# A nanobody against a spider fibronectin type-III domain

The starting design was a 121-residue nanobody that lay across the strands and adjoining loops of a fibronectin type-III domain-containing protein from Entelegynae.

Target sequence: MNNSQLFKGLVTSFADPFVVGVPGEPHSCQVTNRTSDCIYLDCESGEDGGLQQIFQLEVMSTDSDKFIANLTSRSSPNFIVCSLPPKESFILVVYAVNSKGRSKQVALHSSTLAGPAKEKGMFKSYDLIFFI

Starting nanobody: QVQLVESGGGLVQAGGSLRLSCAASGFLSGISFMHWYRQAPGKEREWVAAIETGGGITHYADSVKGRFTISRDNAKNTVYLQMNSLKPEDTAVYYCNVFNVPDYGKPSSYWGQGTQVTVSA

Backbone model:
């Protein structure tokens, strides 16, 4: 009843014009750049569900079966994730969140390049005792 | 629940070819990435190739690029690894892996038991 009259721009409803909901998932995701320790991911946002949304990126190594990183972007589903081991395979999982809940997840495969051995100042890309 | 069965391994002479198969059974929602890995004796397991479900996008390790081809038959839920121009250093146990990203919740990783590939000089 309330939203039934939004046909061809003719509106006679007295109810809220939109139902709030969880966000739509990000889409059209692409890895736009890769280095030996970074992956760049760009997506388009989906519907925000009528509420302010943020975006999450989860990065998992398929080589080690480990969770690597969780990044938040408050403006857009665009991410630069760095401090990754070189020459390794990853799955990038992206979703949106608002106060109602979260969207479906989308995922991409990517990998880091074989870098020059030991980029200056690093002995091992993942030596956690170093530079902390 | 998800089961993966590799087949097609064997003994082959250098320069020869083999085709590995990985048949997947069970149900997974969301999106899946199917991988081949290999592990030679005394070495760490290394990633070889991946294929994304749905879009068919493929990825390869540098060491096999141009020689190996990953493909998928959606109707049979089976992934293949065509290995050409085989070298003794390709000798390894080859593992199939599925990495599944459901619509909601934690991703899951599933592994087969592996199939031996031996390349003689």
């Amino acid at each position: 009843m309330n939203n039934s009259q939004l046909f061809k721009g003719l509106v006679t409803s007295f109810a809220d014009p939109f139902v709030v909901g969880v966000p739509g998932e990000p889409h059209s995701c692409q890895v736009t750049n890769r280095t030996s320790d970074c992956i760049y991911l760009d997506c388009e946002s989906g519907e925000d569900g009528g509420l302010q949304q943020i975006f999450q990126l989860e990065v998992m190594s398929t080589d080690s079966d480990k969770f690597i990183a969780n990044l938040t972007s408050r403006s857009s589903p665009n991410f630069i994730v760095c401090s990754l081991p070189p020459k390794e395979s990853f799955i990038l999982v992206v979703y949106a969140v608002n106060s109602k809940g979260r969207s479906k997840q989308v995922a991409l495969h990517s990998s880091t390049l074989a870098g020059p051995a030991k980029e200056k100042g690093m002995f091992k890309s993942y030596d956690l005792i170093f530079f902390i | 629940q998800v089961q993966l069965v590799e087949s097609g391994g064997g003994l082959v002479q250098a320069g020869g070819s083999l085709r590995l198969s990985c048949a997947a059974s069970g149900f997974l929602s969301g999106i899946s990435f199917m991988h081949w890995y290999r592990q030679a004796p005394g070495k760490e397991r290394e990633w070889v190739a991946a294929i994304e479900t749905g879009g068919g996008i493929t990825h390869y390790a540098d060491s096999v690029k141009g020689r190996f081809t990953i493909s998928r038959d959606n109707a049979k839920n089976t992934v293949y690894l065509q290995m050409n121009s085989l070298k003794p250093e390709d000798t390894a146990v080859y593992y199939c892996n599925v990495f599944n990203v459901p619509d909601y919740g934690k991703p899951s990783s599933y592994w087969g038991q592996g199939t031996q590939v031996t390349v003689s000089a």

With each chain numbered sequentially, not by an antibody scheme, the binder's Phe33, Trp47, Ala50 and His59 gathered around target His109. Framework Tyr37 hydrogen-bonded to the target loop carrying Thr62 and Asp63, while CDR3 stretched from target Met60 and Asp65 to the segment around target Gln105.

Every structure and binding verdict here came from computation, with no experiment behind it. In each round, a script made replacements in the parent, the best design up to that point.

## Round 1: proline 102 to leucine

Binder Pro102, in CDR3, hydrogen-bonded through its backbone to target Gln105. Leucine in its place was predicted to be severely damaging. No reliable complex emerged, and since leucine could offer the same backbone carbonyl, the old contact did not explain the loss.

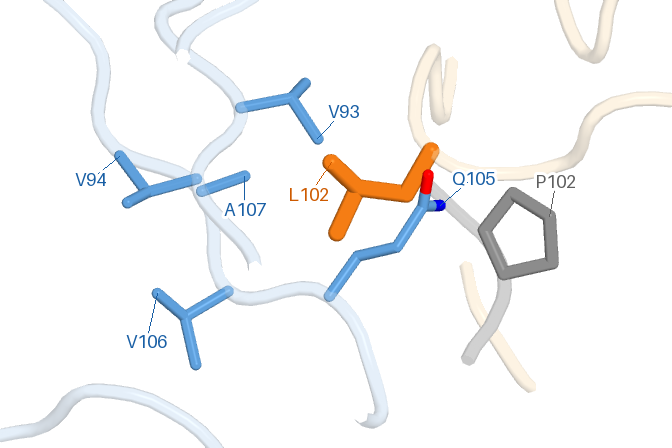
Proline 102 to leucine, overlaid on the parent's pose near target Val93, Gln105 and Ala107, with the old side chain gray, the new one orange and target residues blue. The close-ups each come from a single predicted structure, whose polar contacts are dashed; the text follows the consensus of the predictions, so the two can differ.

## Round 2: histidine 35 to tryptophan, aspartate 103 to threonine, tyrosine 104 to histidine

In CDR1, His35 rested on target Thr62. In CDR3, Asp103 touched target Lys104 and paired backbones with Gln105, while Tyr104 lay against target Ser103 and Lys104. The three replacements were expected to reduce affinity sharply, and the binder could not be placed with confidence. Tryptophan may have crowded the target's Thr62 loop, but its share was not isolated.

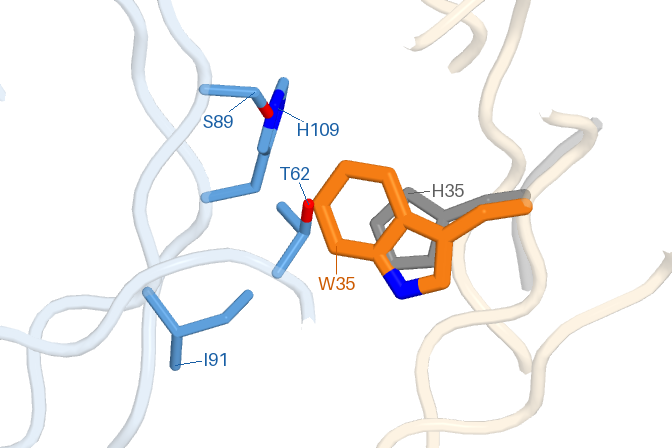
Histidine 35 to tryptophan beside target Thr62, Ser89, Ile91 and His109.

## Round 3: phenylalanine 33 to tyrosine

The ring of Phe33, in CDR1, sat on target Ile91, Ala107, Leu108 and His109. Adding a hydroxyl was predicted to diminish binding. Tyrosine kept that packing and hydrogen-bonded to the backbone of target Ala107 and Leu108, and binder Tyr37 settled against target Thr62. Perhaps the new bonds did not repay the cost of stripping water from the hydroxyl.

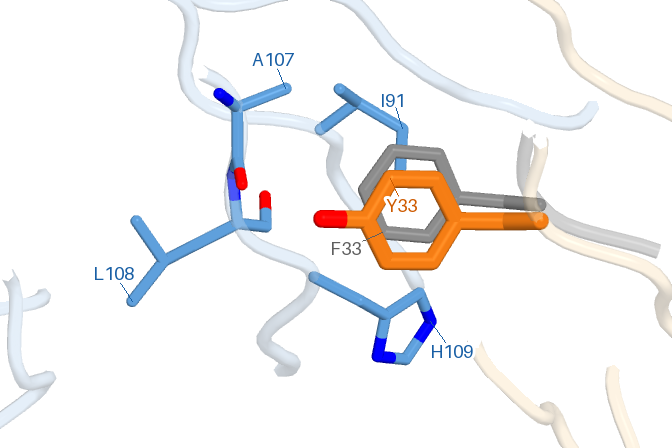
Phenylalanine 33 to tyrosine against target Ile91, Ala107, Leu108 and His109.

## Round 4: alanine 50 to leucine, phenylalanine 99 to methionine, glycine 105 to asparagine

Ala50 of CDR2 touched target His109. In CDR3, Phe99 covered target Met60, Thr62 and Ile91, and the Gly105 backbone bonded to target Gln105. Together, the replacements were predicted to be highly damaging, leaving no dependable pose. Enlarging two very small residues could have caused crowding, though no single change could be blamed.

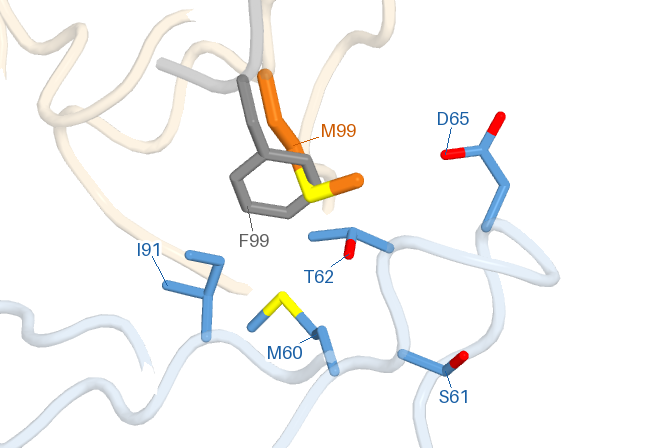
Phenylalanine 99 to methionine, overlaid on the parent's pose near target Met60, Thr62 and Ile91.

## Round 5: phenylalanine 33 to leucine

Leucine replaced the binder ring that lay over target Ile91 and Ala107 through His109. Affinity was expected to fall steeply. The complex had no well-defined arrangement, suggesting that a branched hydrophobic group could not stand in for a broad, flat one.

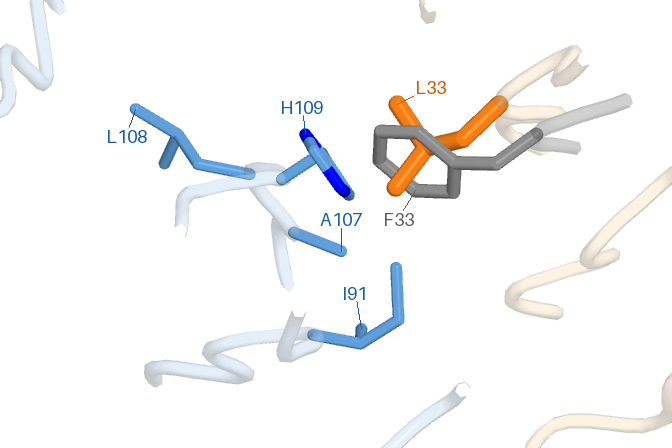
Phenylalanine 33 to leucine with target Ile91, Ala107, Leu108 and His109.

## Round 6: phenylalanine 33 to alanine

Here the same ring, spanning target Ile91 and His109, was cut back to a methyl group. This was predicted to diminish binding greatly. The nanobody took up a different pose in which Ala33 merely grazed target Phe130, as though the ring had been anchoring the original orientation.

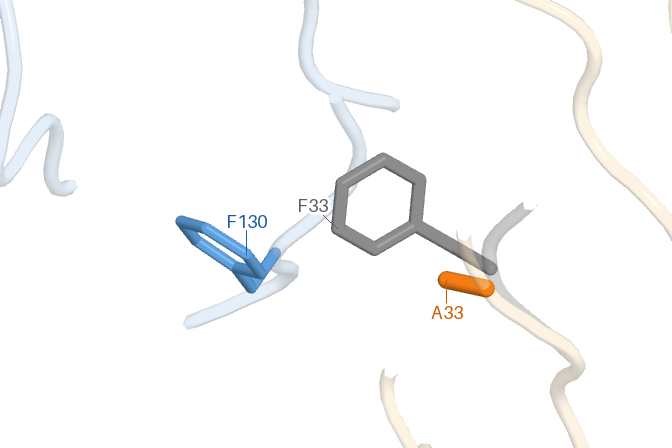
Phenylalanine 33 to alanine, shown with target Phe130.

## Round 7: histidine 59 to tyrosine, tyrosine 104 to asparagine, proline 107 to threonine

His59 of CDR2 leaned on target His109, while in CDR3 Tyr104 met target Ser103 and Lys104, and Pro107 met target Met60. The combination was expected to reduce affinity substantially. No trustworthy pose remained to explain why, although losing both an aromatic surface and a rigid proline might have loosened CDR3.

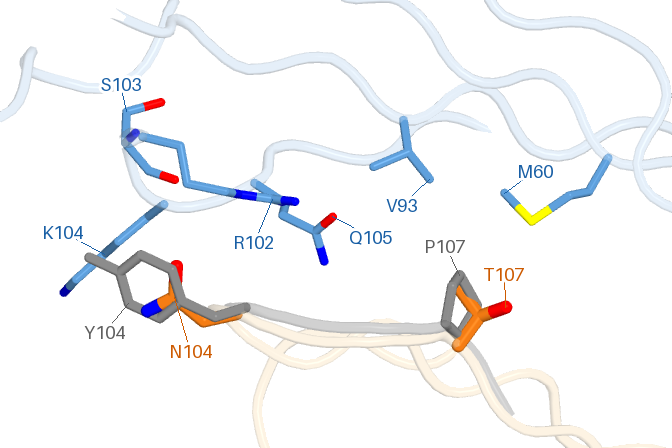
Tyrosine 104 to asparagine and proline 107 to threonine near target Met60, Ser103 and Lys104.

## Round 8: valine 101 to leucine, aspartate 103 to threonine, tyrosine 104 to glycine

Val101 of CDR3 nestled among target Val93, Gln105 and Ala107, with binder Asp103 and Tyr104 running along target Ser103 through Gln105. Replacing all three was predicted to be very damaging. Leu101 lay against target Met60 and Val93, but Thr103 and Gly104 found no lasting partner. Binder Pro102 and Gly105 lost their bonds to target Gln105, as did Ser109 to target Asp65. The loop appeared to have peeled away under the combined changes.

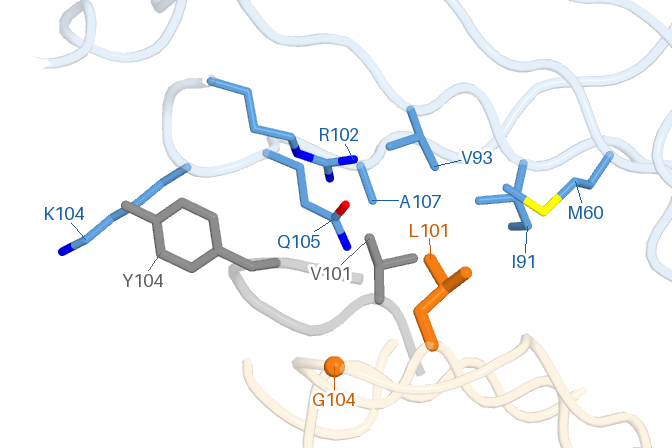
Valine 101 to leucine and tyrosine 104 to glycine near target Met60, Val93, Lys104 and Gln105.

## Round 9: glycine 105 to leucine

Binder Gly105 reached target Gln105 through a backbone hydrogen bond. With leucine there, predicted binding was greatly diminished, and the binder's placement became uncertain. Glycine allows backbone angles that other residues resist, and this part of CDR3 may have needed them.

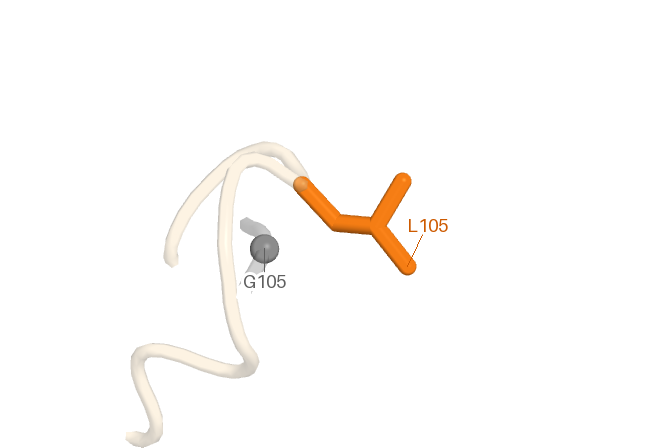
Glycine 105 to leucine, with no target residue near enough to be drawn.

## Round 10: isoleucine 31 to arginine

Ile31, in CDR1, only brushed target Ala107. Arginine was predicted to be advantageous, and this variant became the parent. Arg31 lay against target Ala107 and hydrogen-bonded to its backbone, while binder Tyr37 gained packing with target Thr62. The longer side chain, tipped with hydrogen-bond donors, probably reached a carbonyl that isoleucine could not use.

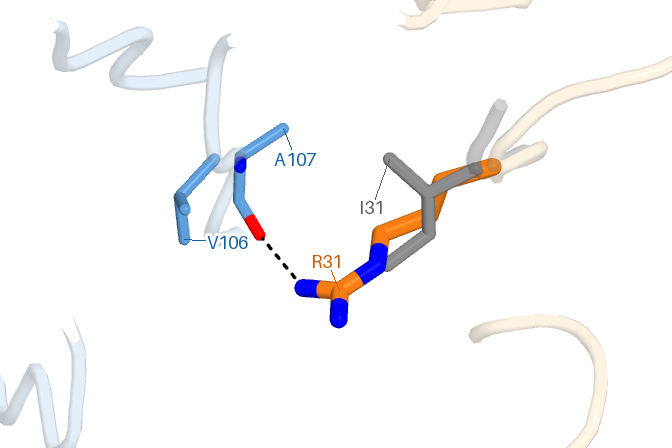
Isoleucine 31 to arginine beside target Val106 and Ala107.

## Round 11: phenylalanine 33 to methionine, alanine 50 to serine, aspartate 103 to histidine

Binder Phe33 and Ala50 both bordered target His109, and Asp103 lay along target Lys104 and Gln105. A large reduction in affinity was expected from this set. Without a credible pose, the effects could not be separated, though loss of the phenyl ring was a plausible contributor.

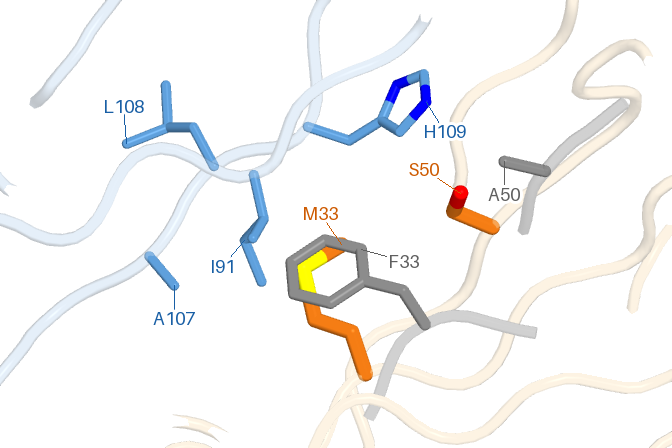
Phenylalanine 33 to methionine and alanine 50 to serine near target Ile91, Ala107, Leu108 and His109.

## Round 12: phenylalanine 33 to methionine

Methionine alone now replaced the binder ring on target Ile91, Ala107, Leu108 and His109. It was predicted to be strongly damaging. Met33 kept those neighbors except His109. Binder His35 left target Thr62 and Val101 left target Val93, although Asp103 gained a salt bridge to target Lys104 and Tyr104 reached target Arg102. A flexible chain seemed to fill the site less well than the ring.

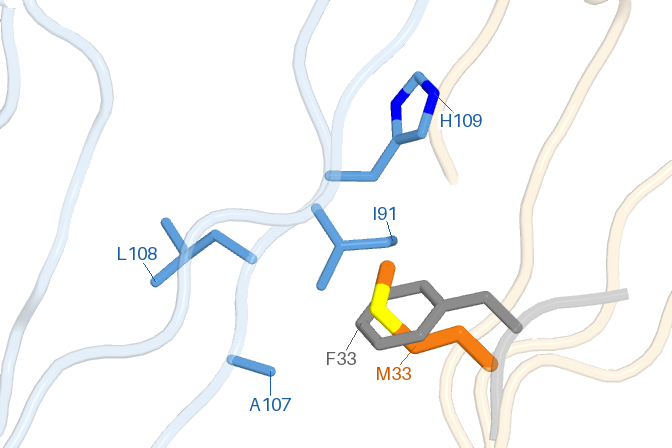
Phenylalanine 33 to methionine with target Ile91, Ala107, Leu108 and His109.

## Round 13: histidine 35 to glutamine

Binder His35 had simply rested against target Thr62. Glutamine was expected to enhance affinity and was carried forward alongside Arg31. Gln35 kept that packing and hydrogen-bonded to target Thr62, Ser89 and His109. In the framework, Arg45 bonded to the backbone of target Asp63, and the starting design's bond from Trp111 to target Asp65 reappeared. A flexible amide, able to donate and accept at once, likely matched this polar cluster better than a rigid ring.

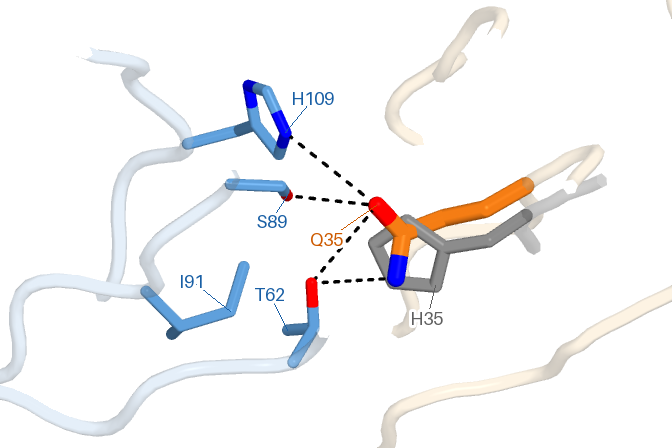
Histidine 35 to glutamine among target Thr62, Ser89, Ile91 and His109.

## Round 14: proline 102 to leucine

In the parent carrying Arg31 and Gln35, the Pro102 backbone still bonded to target Gln105. Leucine was predicted to be tolerated, with no real change, so proline stayed. The backbone bond survived. Binder Phe99 gained contact with target Asp65, Lys106 with target Met60, and Asp103 a salt bridge with target Lys104, while Arg31 and Val101 lost packing with target Ala107 and Val93, respectively. The contrast with the first round suggested that a better-anchored binder could do without proline's rigidity.

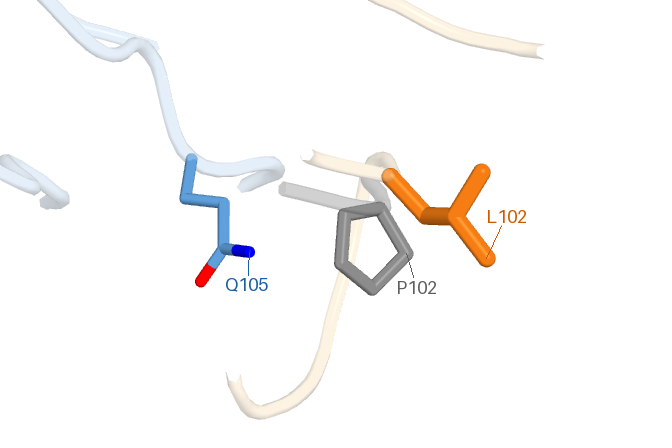
Proline 102 to leucine beside target Gln105.

## Round 15: proline 102 to glutamate

Glutamate next brought a negative charge to the same CDR3 position, whose backbone held target Gln105. Expected affinity was essentially unchanged, and the parent was retained. The bond again persisted, implying that the side chain mattered little in this setting. Among other shifts, binder Arg45 and Asp103 formed salt bridges to target Asp63 and Lys104, respectively, while Tyr37 lost a bond to target Asp63.

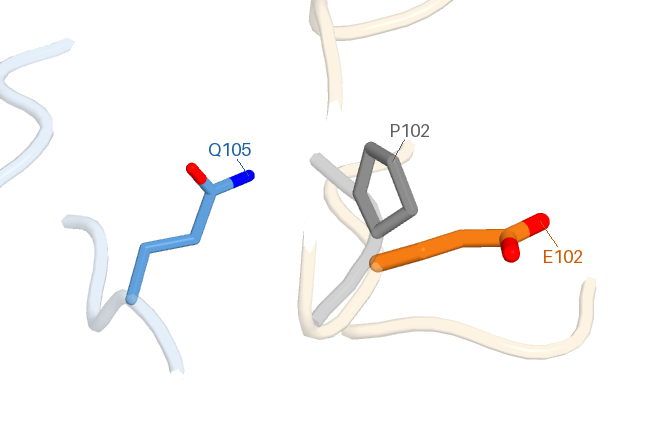
Proline 102 to glutamate beside target Gln105.

## Round 16: phenylalanine 33 to tyrosine

Binder Phe33, still seated on target Ile91 and Ala107 through His109, was exchanged for tyrosine in the current parent. The replacement was predicted to diminish binding drastically. This time the nanobody adopted another pose, with Tyr33 just skimming target Phe131 and Ile132. The original site seemed to accommodate the hydroxyl poorly, but the contacts did not show why the penalty had grown.

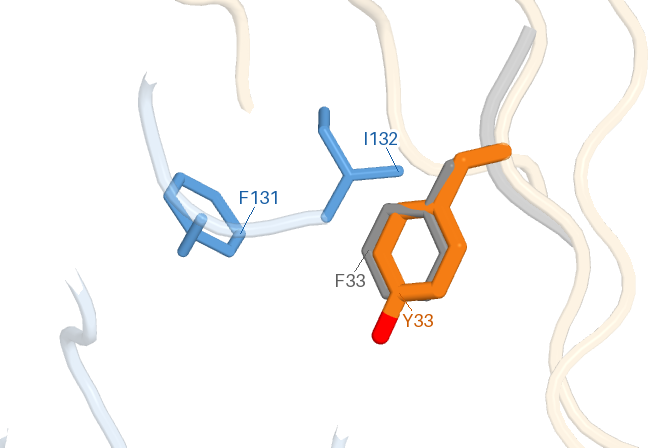
Phenylalanine 33 to tyrosine, shown with target Phe131 and Ile132.

## Round 17: glycine 54 to arginine, phenylalanine 99 to valine, asparagine 100 to glutamine

Neither Gly54 in CDR2 nor Asn100 in CDR3 had a consistent target partner, whereas Phe99 covered target Met60, Thr62 and Ile91. The trio was predicted to boost binding, and all three were kept.

Val99 touched only target Thr62, and Arg54 and Gln100 made no lasting contact. Further along CDR3, Asp103 formed a salt bridge with target Lys104, Tyr104 reached target Arg102, and Lys106 met target Phe67. Binder Gln35 and Val101 lost packing with target Thr62 and Val93, respectively. The loop may have settled more comfortably, but the gain could not be assigned to any one replacement.

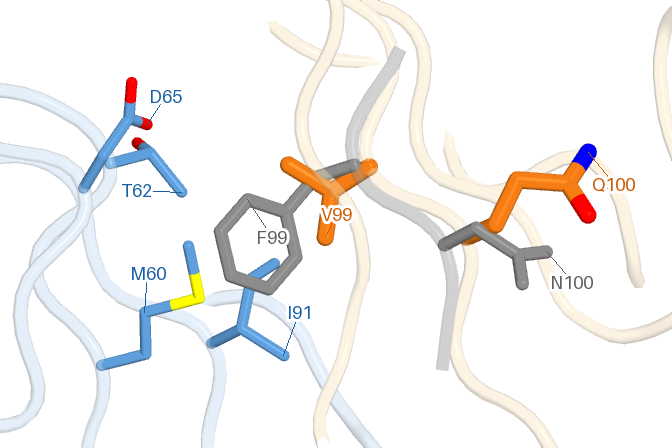
Phenylalanine 99 to valine and asparagine 100 to glutamine near target Met60, Thr62, Asp65 and Ile91.

## Round 18: aspartate 103 to alanine

Binder Asp103 now lay against target Lys104, formed a salt bridge with it, and paired backbones with target Gln105. Alanine was predicted to be tolerated but about equivalent, so aspartate remained. Ala103 preserved the packing and the backbone bond. The missing salt bridge had apparently contributed little, as is common for charge pairs exposed to water.

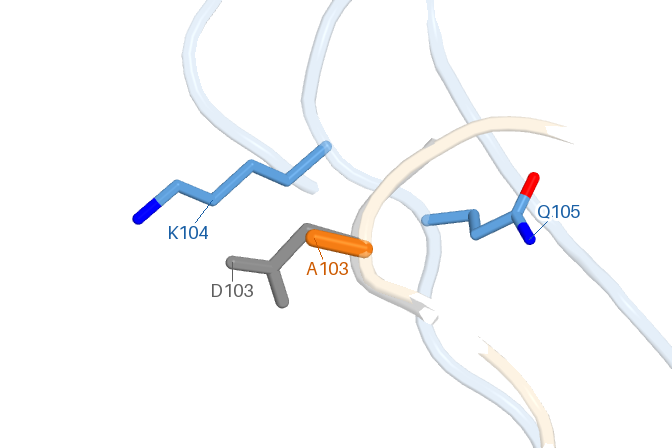
Aspartate 103 to alanine beside target Lys104 and Gln105.

## The final design and what the target favored

The best design came from round 17 and was predicted to bind far better than the start. It carried isoleucine 31 to arginine, histidine 35 to glutamine, glycine 54 to arginine, phenylalanine 99 to valine and asparagine 100 to glutamine.

Final nanobody: QVQLVESGGGLVQAGGSLRLSCAASGFLSGRSFMQWYRQAPGKEREWVAAIETRGGITHYADSVKGRFTISRDNAKNTVYLQMNSLKPEDTAVYYCNVVQVPDYGKPSSYWGQGTQVTVSA

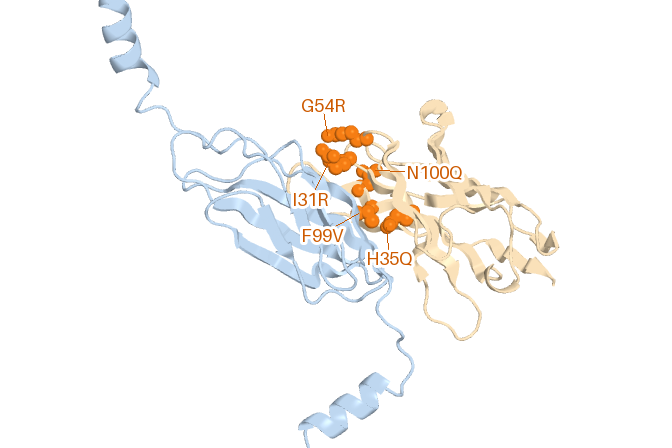
The final complex, with the target pale blue, the binder pale orange and side chains that differ from the start as orange spheres.

The predictions favored phenylalanine at binder position 33, lying over target Ile91 and Ala107 through His109, with binder Trp47, Ala50, Glu52 and His59 completing the enclosure of that histidine. Around this core they favored polar side chains with reach: arginine at 31 against target Ala107, and glutamine at 35 linking target Thr62, Ser89 and His109. Framework Tyr37, Arg45 and Trp111 held the target's Thr62 to Asp65 stretch, although they were never varied.

In CDR3, the predictions favored keeping the backbone aligned with target Gln105, with glycine at binder position 105. Positions 102 and 103 accepted other side chains in the later parents, and valine sufficed at 99 alongside Arg54 and Gln100. Binder Tyr104 seemed worth keeping, though it was replaced only together with other residues. The changes most clearly disfavored were putting bulk at binder position 105 and either removing the ring of Phe33 or adding a hydroxyl to it.